# Two Binder Helices against Sigma-70 Region 4

Target, Sigma-70 region 4 from Caloramator (possibly one domain of it): MIRDDIFRKTEGMLYRYYNYKKKLGRMKHKIEILEQKRQKLSEDLRNTNIVLKSDLQSITYDKPYIQSNNDNSSQAERELERVITRLEEELKKTIKEKLKLRAKVINIEAEIADIEYAINQMNEEAKKIIEMKYGDGCSLYVIADKLNMGKSTVSRKREEIIEDFAKYFEMKRGTKVGQRWEKNK

Starting binder, a 69-residue minibinder: SSEKDRRILSIIEFFFEIIKNLREGEQTELKKRIIRILLKIIRRKAGKLSSPQLRRQVMERYAAVAAQQ

Predicted structure:
């Protein structure tokens, strides 16, 4: 029988694993949206001939002027500079956000890969039990009903699975445990 | 910092690429205005580079490109 704090930590790892699996899909989709936005901003900057529309009329607004024959030309150039500067700032923000999110995805994928390897060493019954319990949030009563088992049987099997999983990760942090898991390869 | 300088240089290189592409084909007054604005922005960003060597490199390239205006 393992200590209660190790048992609960191990259950936390499994809850966290299934949460991260769900989140990875959404994070990768958001990265895809950010890449589309980056491409659009880059294209808008390359196609800089889009900027001098009817908005020039708002430029001739309220300033008293004394004498200038170049007001529309100067206003158009200032407006173009504002648009280019705004697009560049937004492009920079988009690139930064995308890179931050990619770094988070890479870290999560590394953590999930270790946990997935350990889960894949379990038999199919064990995989179903932990997926229903920690992924789907089912009670032991619901799991027992769906698997045609007694609740006490499901409870015992869950404890055995958590104990085996805890030994794998304790041994991964300590020495010598990789040999016992490697025999299944 | 060197990471800040790298980010600034990445943007500067992107704007030089746009200028190069705009100079292909017929030169209109609009293209000339856009190139002038991009050069102005490049000069401003070069001033934010912390490395004097990088500033010199960018400003030498800036001067060569600006002379073609």
């Amino acid at each position: 029988m393992i200590r209660d704090d190790i048992f609960r930590k191990t259950e936390g790892m499994l809850y966290r694993y299934y949460n991260y699996k769900k989140k990875l899909g959404r994070m990768k989709h958001k990265i895809e949206i950010l890449e589309q936005k980056r491409q659009k901003l880059s294209e808008d900057l390359r196609n800089t001939n889009i900027v001098l529309k009817s908005d020039l009329q708002s430029i001739t607004y309220d300033k008293p002027y004394i004498q200038s024959n170049n007001d529309n030309s100067s206003q158009a150039e200032r407006e173009l500079e504002r648009v280019i500067t705004r697009l560049e700032e937004e492009l920079k923000k988009t690139i930064k956000e995308k890179l931050k999110l990619r770094a988070k995805v890479i870290n999560i994928e590394a953590e999930i890969a270790d946990i997935e390897y350990a889960i894949n060493q379990m038999n199919e019954e064990a995989k179903k039990i932990i997926e229903m319990k920690y992924g789907d949030g089912c009670s032991l009563y619901v799991i027992a009903d769906k698997l045609n088992m007694g609740k006490s049987t499901v409870s015992r099997k869950r404890e055995e699975i958590i104990e085996d999983f805890a030994k794998y990760f304790e041994m991964k942090r300590g020495t010598k445990v990789g040999q016992r898991w490697e025999k299944n390869k | 910092s060197s990471e800040k300088d790298r980010r600034i240089l990445s943007i500067i290189e992107f704007f030089f690429e746009i200028i190069k592409n705009l100079r292909e084909g017929e030169q209109t007054e609009l293209k000339k205005r856009i190139i002038r604005i991009l050069l102005k922005i490049i000069r401003r960003k070069a001033g934010k580079l912390s490395s004097p060597q990088l500033r010199r490199q960018v400003m030498e390239r800036y001067a060569a490109v600006a002379a073609q205006q």

The structures and the outcomes below were all computed, and no experiment stands behind them. Whether any of these designs really binds is unknown.

The starting binder met the target with two helices. On helix 1, Phe14 and Ile18 covered the target's Ser42, Leu45, Arg46 and Leu91, while Glu17 paired with the target's Arg46. On helix 2, Ile34, Ile37 and Ile41 lay against the target's Thr48, Leu80 and Ile84. Around them, the basic residues Arg36, Lys40, Arg44 and Lys45 faced the target's acidic Glu77, Glu81 and Glu88. The site was therefore greasy in the middle and charged around it, with the target's basic Lys92 close to its acidic Glu88.

Each round changed the best design so far, called the parent. The headings name the changes, so a reader can pause and guess before reading on.

## Round 1: p.Lys48Glu

Our model estimated that p.Lys48Glu diminished binding, so the starting design remained the parent. Lys48, late in binder helix 2, had no lasting contact with the target. The variant's placement was too uncertain to read contacts from. The change reversed a charge, but the contacts do not explain the loss.

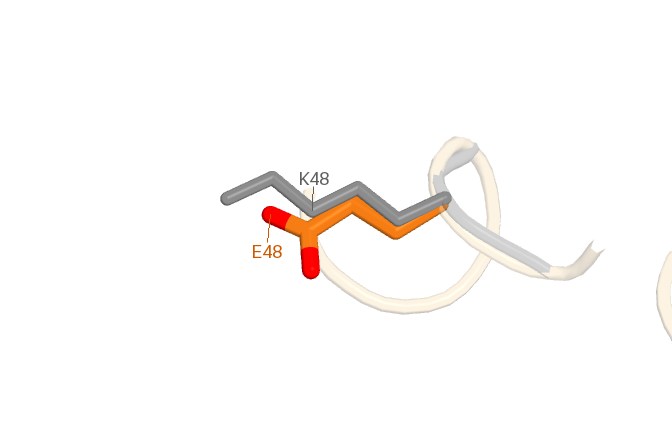
Close-up of p.Lys48Glu laid onto the earlier design's pose, with the old side chain gray and the new one orange; target residues would be blue, but none is close enough to be drawn. Throughout, dashed lines are the polar contacts of just the one model drawn; the text follows the consensus of the predictions, so the two can differ.

## Round 2: p.Ile34Trp + p.Lys45Arg

The affinity of the p.Ile34Trp + p.Lys45Arg variant for the target was estimated to be far lower than that of the parent, which was kept. In binder helix 2, Ile34 had rested on the target's Thr48, and Lys45 had paired with the target's Glu88 while sitting near its Lys92. No reliable interface was predicted for the double variant. Tryptophan is much larger than isoleucine and may not have fitted, but the two changes were never separated here.

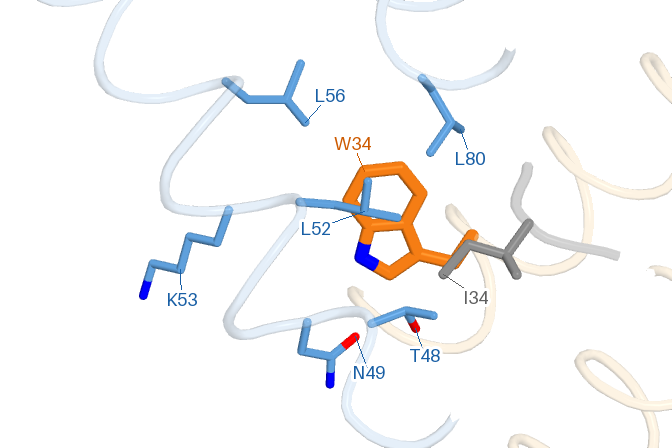
Close-up of p.Ile34Trp with the target's Thr48, Asn49, Leu52, Lys53, Leu56 and Leu80.

## Round 3: p.Arg7Glu

Against the target, the p.Arg7Glu form was predicted to perform on a par with the parent, and it was not carried forward. Arg7, near the start of binder helix 1, had no lasting contact. Glu7 formed a salt bridge with the target's Lys96, as opposite charges can, yet the modelled gain in contact brought no clear gain in predicted binding.

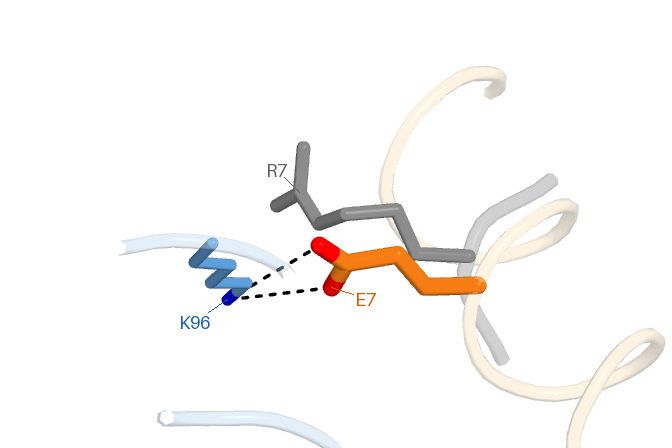
Close-up of p.Arg7Glu with the target's Lys96.

## Round 4: p.Ile18Val

Our model estimated that p.Ile18Val diminished binding, and the parent stayed as it was. Ile18, in the middle of binder helix 1, had lain against the target's Leu45 and Arg46. The variant had no dependable predicted placement. Valine is one carbon smaller, so it probably filled this greasy spot less well.

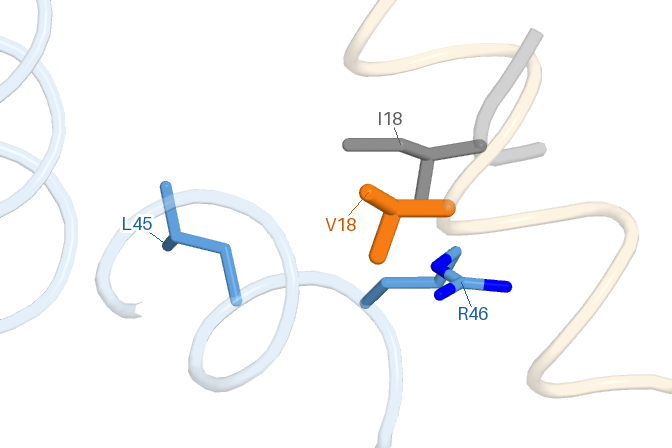
Close-up of p.Ile18Val with the target's Leu45 and Arg46.

## Round 5: p.Lys45Tyr

The affinity of the p.Lys45Tyr variant for the target was estimated to be higher than that of the parent, and it became the new parent. Lys45, on binder helix 2, had paired with the target's Glu88 but sat close to the target's Lys92, a like charge. Tyr45 kept its contact with Glu88 and replaced the salt bridge with a hydrogen bond. Nearby, binder Phe15 gained the target's Leu45 and Ile34 gained its Ile84, although Arg44 lost its salt bridge with the target's Glu81. Removing a positive charge from beside Lys92 may have helped.

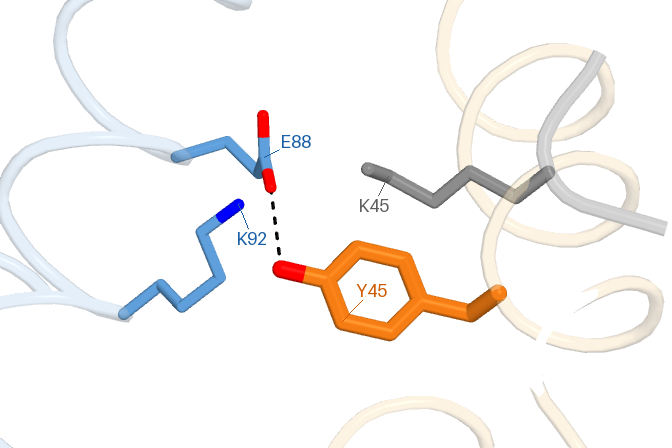
Close-up of p.Lys45Tyr with the target's Glu88 and Lys92.

## Round 6: p.Lys40Glu

Against the target, the p.Lys40Glu form was predicted to perform far worse than the parent, which was retained. Lys40, on binder helix 2, had held a salt bridge with the target's Glu81. The variant's interface could not be placed with confidence. A likely reason is that the change set a negative charge opposite another one.

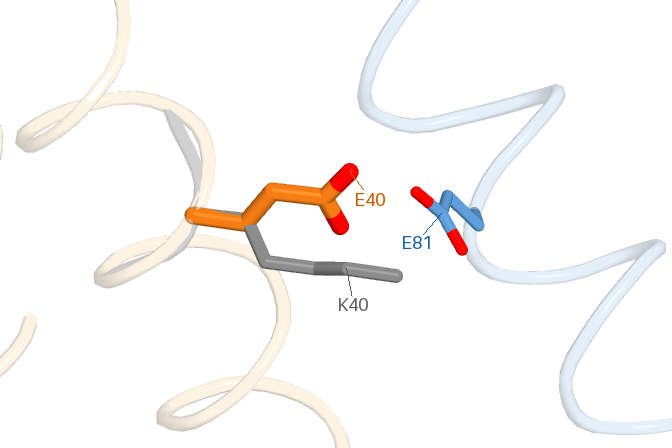
Close-up of p.Lys40Glu laid onto the earlier design's pose, with the target's Glu81.

## Round 7: p.Arg36Asn

Our model estimated that p.Arg36Asn diminished binding, so the parent did not change. Arg36, on binder helix 2, had formed a salt bridge with the target's Glu77. Asn36 made no lasting contact. Asparagine is shorter and uncharged, so the loss of that pairing probably contributed.

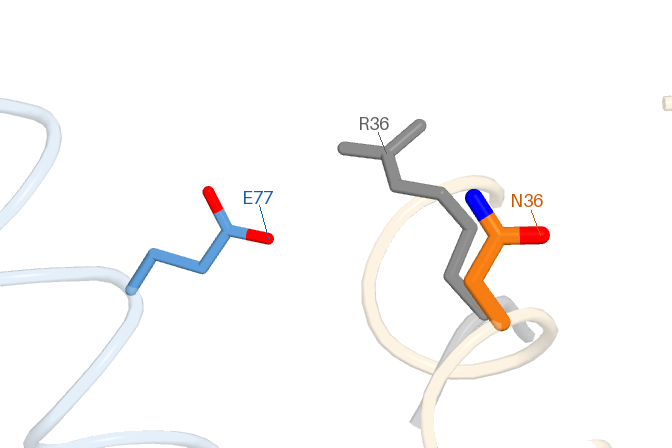
Close-up of p.Arg36Asn with the target's Glu77.

## Round 8: p.Phe14Val

The affinity of the p.Phe14Val variant for the target was estimated to be lower than that of the parent, which stayed in place. Phe14, on binder helix 1, had covered the target's Ser42, Leu45, Arg46 and Leu91. Val14 touched only the target's Ile95, and the whole binder shifted. Binder Ile18 lost the target's Arg46, and Arg36 lost its Glu77. Valine is far smaller than phenylalanine and probably could not cover the same surface.

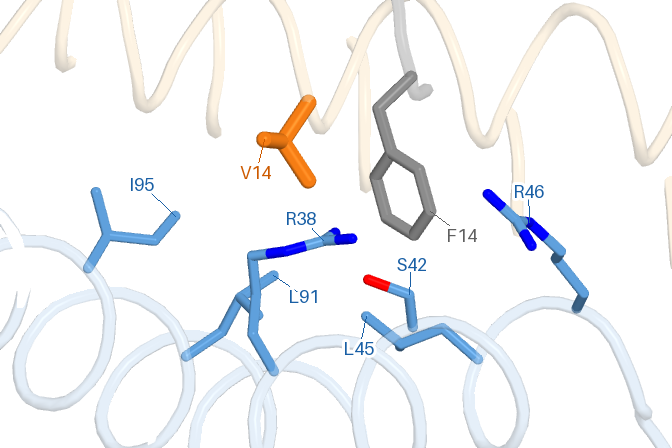
Close-up of p.Phe14Val with the target's Arg38, Ser42, Leu45, Arg46, Leu91 and Ile95.

## Round 9: p.Arg7Glu

Against the target, the p.Arg7Glu form, now tried alongside Tyr45, was predicted to perform better than the parent, and it was carried forward. In this parent, Arg7 had touched the target's Leu99. Glu7 kept that contact and added the target's Lys96. Binder Ser10 and Ile11 also gained the target's Ile95 and Lys92. A negative side chain plausibly suits this basic stretch, but the level result in round 3 shows that the benefit depended on the rest of the design.

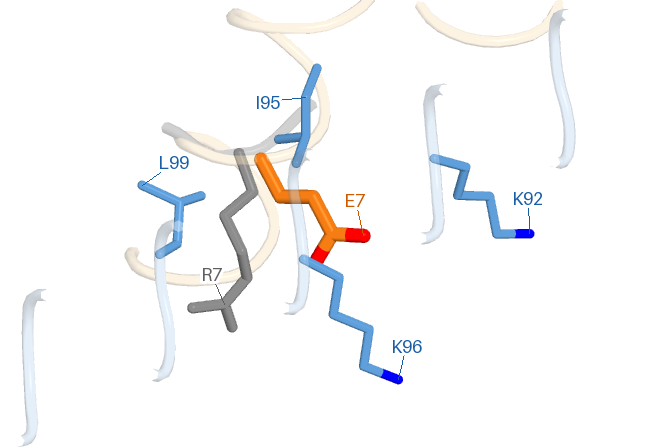
Close-up of p.Arg7Glu, the old binder laid onto the new pose, with the target's Lys92, Ile95, Lys96 and Leu99.

## Round 10: p.Glu7Asp + p.Ile41Leu

Our model estimated that p.Glu7Asp + p.Ile41Leu greatly diminished binding, and the parent was kept. Glu7 had touched the target's Lys96 and Leu99, and Ile41, on binder helix 2, had rested on the target's Glu88. The variant had no trustworthy predicted interface. Aspartate keeps the charge on a shorter side chain, which may reach less well, but either change could be responsible.

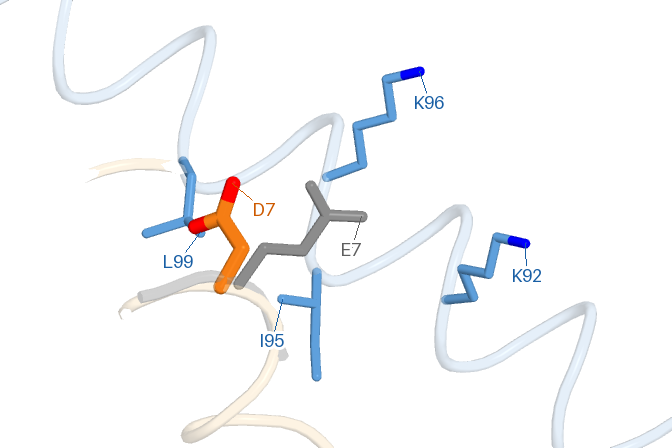
Close-up of p.Glu7Asp laid onto the earlier design's pose, with the target's Lys92, Ile95, Lys96 and Leu99.

## Round 11: p.Glu7Asp + p.Ile18Phe

The affinity of the p.Glu7Asp + p.Ile18Phe variant for the target was estimated to be far lower than that of the parent, which again stood. Ile18 had been in contact with the target's Ser42, Leu45 and Arg46. The predicted placement was again unreliable. Phenylalanine may have been too large for this spot, but p.Glu7Asp came with it, so the cause remains open.

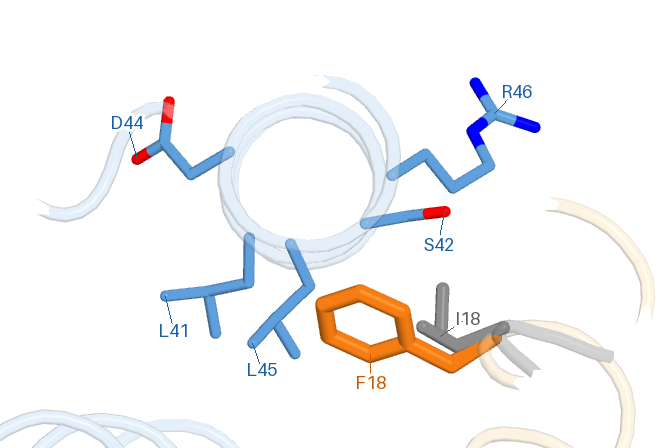
Close-up of p.Ile18Phe laid onto the earlier design's pose, with the target's Leu41, Ser42, Asp44, Leu45 and Arg46.

## Round 12: p.Asn21Trp + p.Tyr45Arg

Against the target, the p.Asn21Trp + p.Tyr45Arg form was predicted to perform on a par with the parent, and it was not adopted. Trp21, on binder helix 1, kept Asn21's contact with the target's Arg46. Arg45 exchanged tyrosine's hydrogen bond for salt bridges with the target's Glu88 and Glu89, but it put a positive charge back near the target's Lys92. These effects may have offset each other.

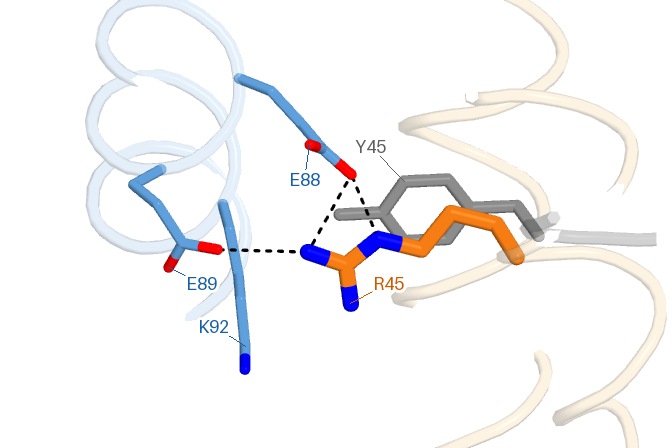
Close-up of p.Tyr45Arg with the target's Glu88, Glu89 and Lys92.

## Round 13: p.Asn21Asp + p.Leu22Tyr

Our model estimated that p.Asn21Asp + p.Leu22Tyr boosted binding, and the pair became the new parent. Both residues lie near the end of binder helix 1 and had touched the target's Arg46. Asp21 added a salt bridge with Arg46. Tyr22 kept its contact there, added the target's Leu45 and made a hydrogen bond to Leu45's backbone. Opposite charge and added polar contact offer a plausible reason, though the two shares cannot be separated.

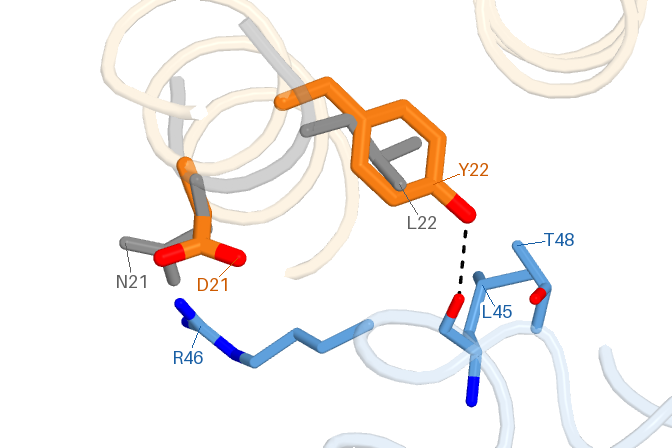
Close-up of p.Asn21Asp and p.Leu22Tyr with the target's Leu45, Arg46 and Thr48.

## Round 14: p.Leu38Tyr

The affinity of the p.Leu38Tyr variant for the target was estimated to be far lower than that of the parent, which was retained. Leu38, on binder helix 2, had lain against the target's Leu45. Tyr38 kept that contact, added the target's Ile84, and formed hydrogen bonds to Thr48 and to Leu45's backbone. The binder shifted, however, and helix 1 lost contacts from Glu7 to the target's Lys96 and from Ser10 to its Ile95. The bulkier side chain may have forced that shift, at a cost its new bonds did not repay.

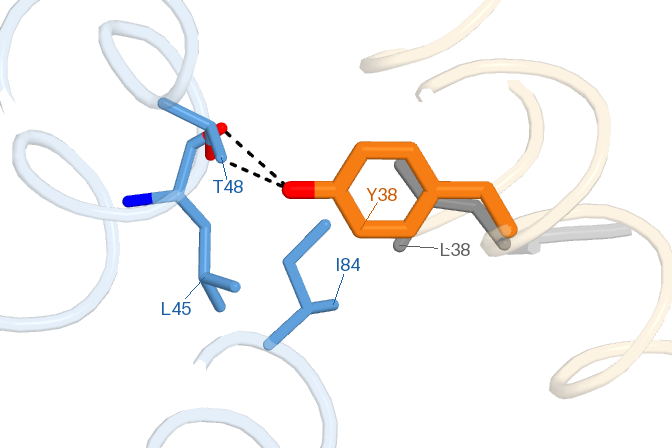
Close-up of p.Leu38Tyr with the target's Leu45, Thr48 and Ile84.

## Round 15: p.Phe14Met + p.Ile41His

Against the target, the p.Phe14Met + p.Ile41His form was predicted to perform far worse than the parent, which stayed unchanged. Met14 kept the target's Arg38, Ser42 and Leu91 but lost Leu41. His41 kept the target's Glu88 and added a hydrogen bond to it. Binder Phe15 let go of the target's Leu87 and Leu91. Losing an aromatic ring at position 14 may have loosened the greasy core, but the histidine could also have contributed.

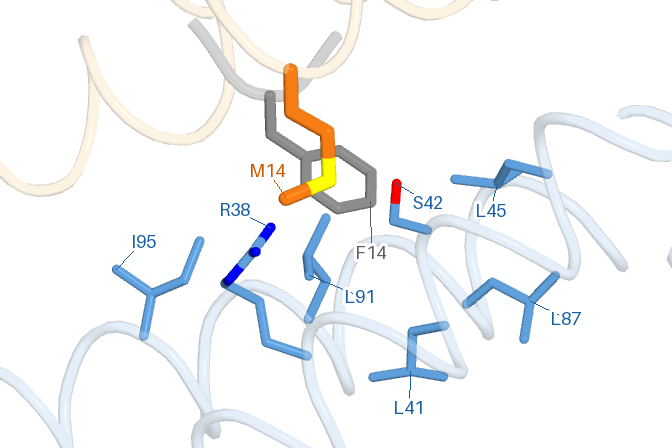
Close-up of p.Phe14Met with the target's Arg38, Leu41, Ser42, Leu45, Leu87, Leu91 and Ile95.

## Round 16: p.Glu7Ile + p.Arg33Glu

Our model estimated that p.Glu7Ile + p.Arg33Glu greatly diminished binding, so the parent remained. Ile7 still touched the target's Lys96, but without a charge to match it. On binder helix 2, Arg33 had paired with the target's Glu77 and lain against its Tyr61. Glu33 instead placed a like charge beside Glu77. That repulsion is a plausible cause, though the change at position 7 may share the blame.

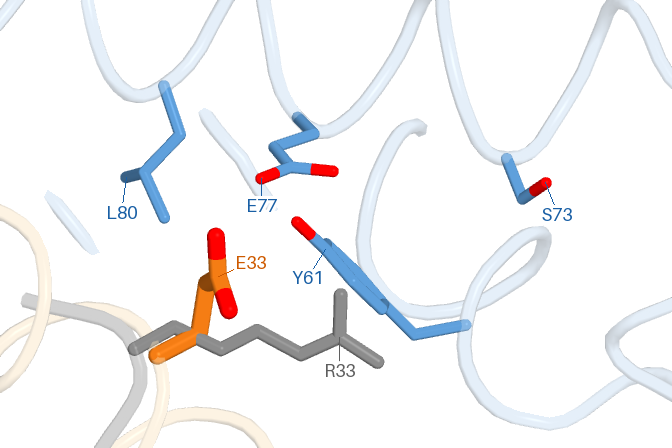
Close-up of p.Arg33Glu with the target's Tyr61, Ser73, Glu77 and Leu80.

## Round 17: p.Arg33Met

The affinity of the p.Arg33Met variant for the target was estimated to be close to that of the parent, and it did not replace it. Met33 gave up the salt bridge with the target's Glu77 and the contact with Tyr61, but it lay against Glu77 and Leu80. Binder Arg36 took up a salt bridge with Glu77, which may have made up for the loss.

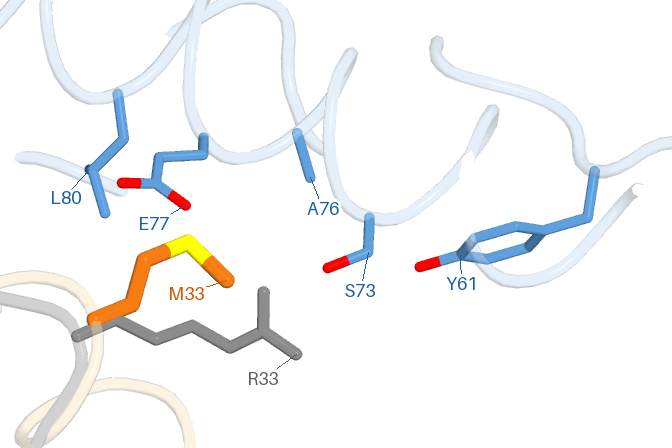
Close-up of p.Arg33Met with the target's Tyr61, Ser73, Ala76, Glu77 and Leu80.

## The Best Design

The best design was the parent set in round 13. It carries p.Arg7Glu, p.Asn21Asp, p.Leu22Tyr and p.Lys45Tyr, and its affinity is predicted to be far higher than that of the starting design.

Best binder: SSEKDREILSIIEFFFEIIKDYREGEQTELKKRIIRILLKIIRRYAGKLSSPQLRRQVMERYAAVAAQQ

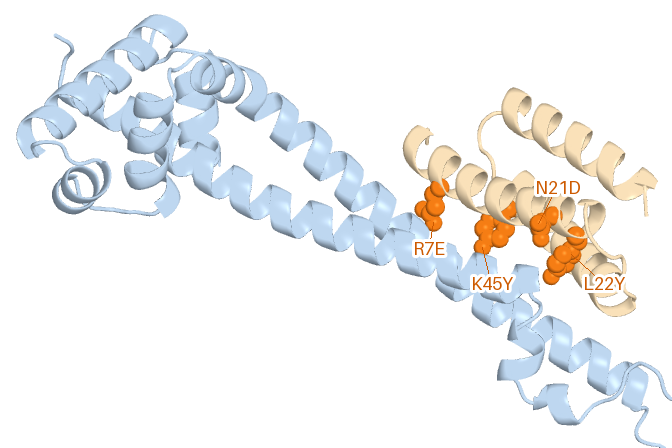
The whole final complex, with the target pale blue, the binder pale orange, and the side chains that differ from the start shown as orange spheres.

## What This Target Wants from a Binder

The predictions favor a greasy core on binder helix 1. Phe14 meets the target's Arg38, Leu41, Ser42 and Leu91, and Ile18 meets its Ser42, Leu45 and Arg46. Trimming either to valine was predicted to weaken binding. Larger or more flexible replacements there were tried only alongside other changes, so their verdicts are less certain.

Around that core, charge should complement the target. Glutamate at position 7 suits the basic stretch around the target's Lys96, although its benefit depended on the parent. Aspartate and isoleucine there appeared only in losing pairs. Aspartate at 21 is favored near the target's Arg46, with tyrosine at 22 beside it, but the two were tested only together.

On binder helix 2, the predictions favor a positive side chain at position 40, facing the target's Glu81, and at 36, within reach of its Glu77. Position 33 tolerated methionine, while glutamate there fell in a losing pair. Tyrosine at 45 was favored over lysine beside the target's Glu88 and Lys92, while arginine's results came only in pairs. Leucine at 38 is best left alone, since tyrosine gained hydrogen bonds and still fared far worse.

The main things to avoid are negative charges facing the target's acidic residues, smaller side chains in the core, and new polar contacts that shift the whole binder. Lysine at 48 is also favored over glutamate, for reasons the contacts do not show.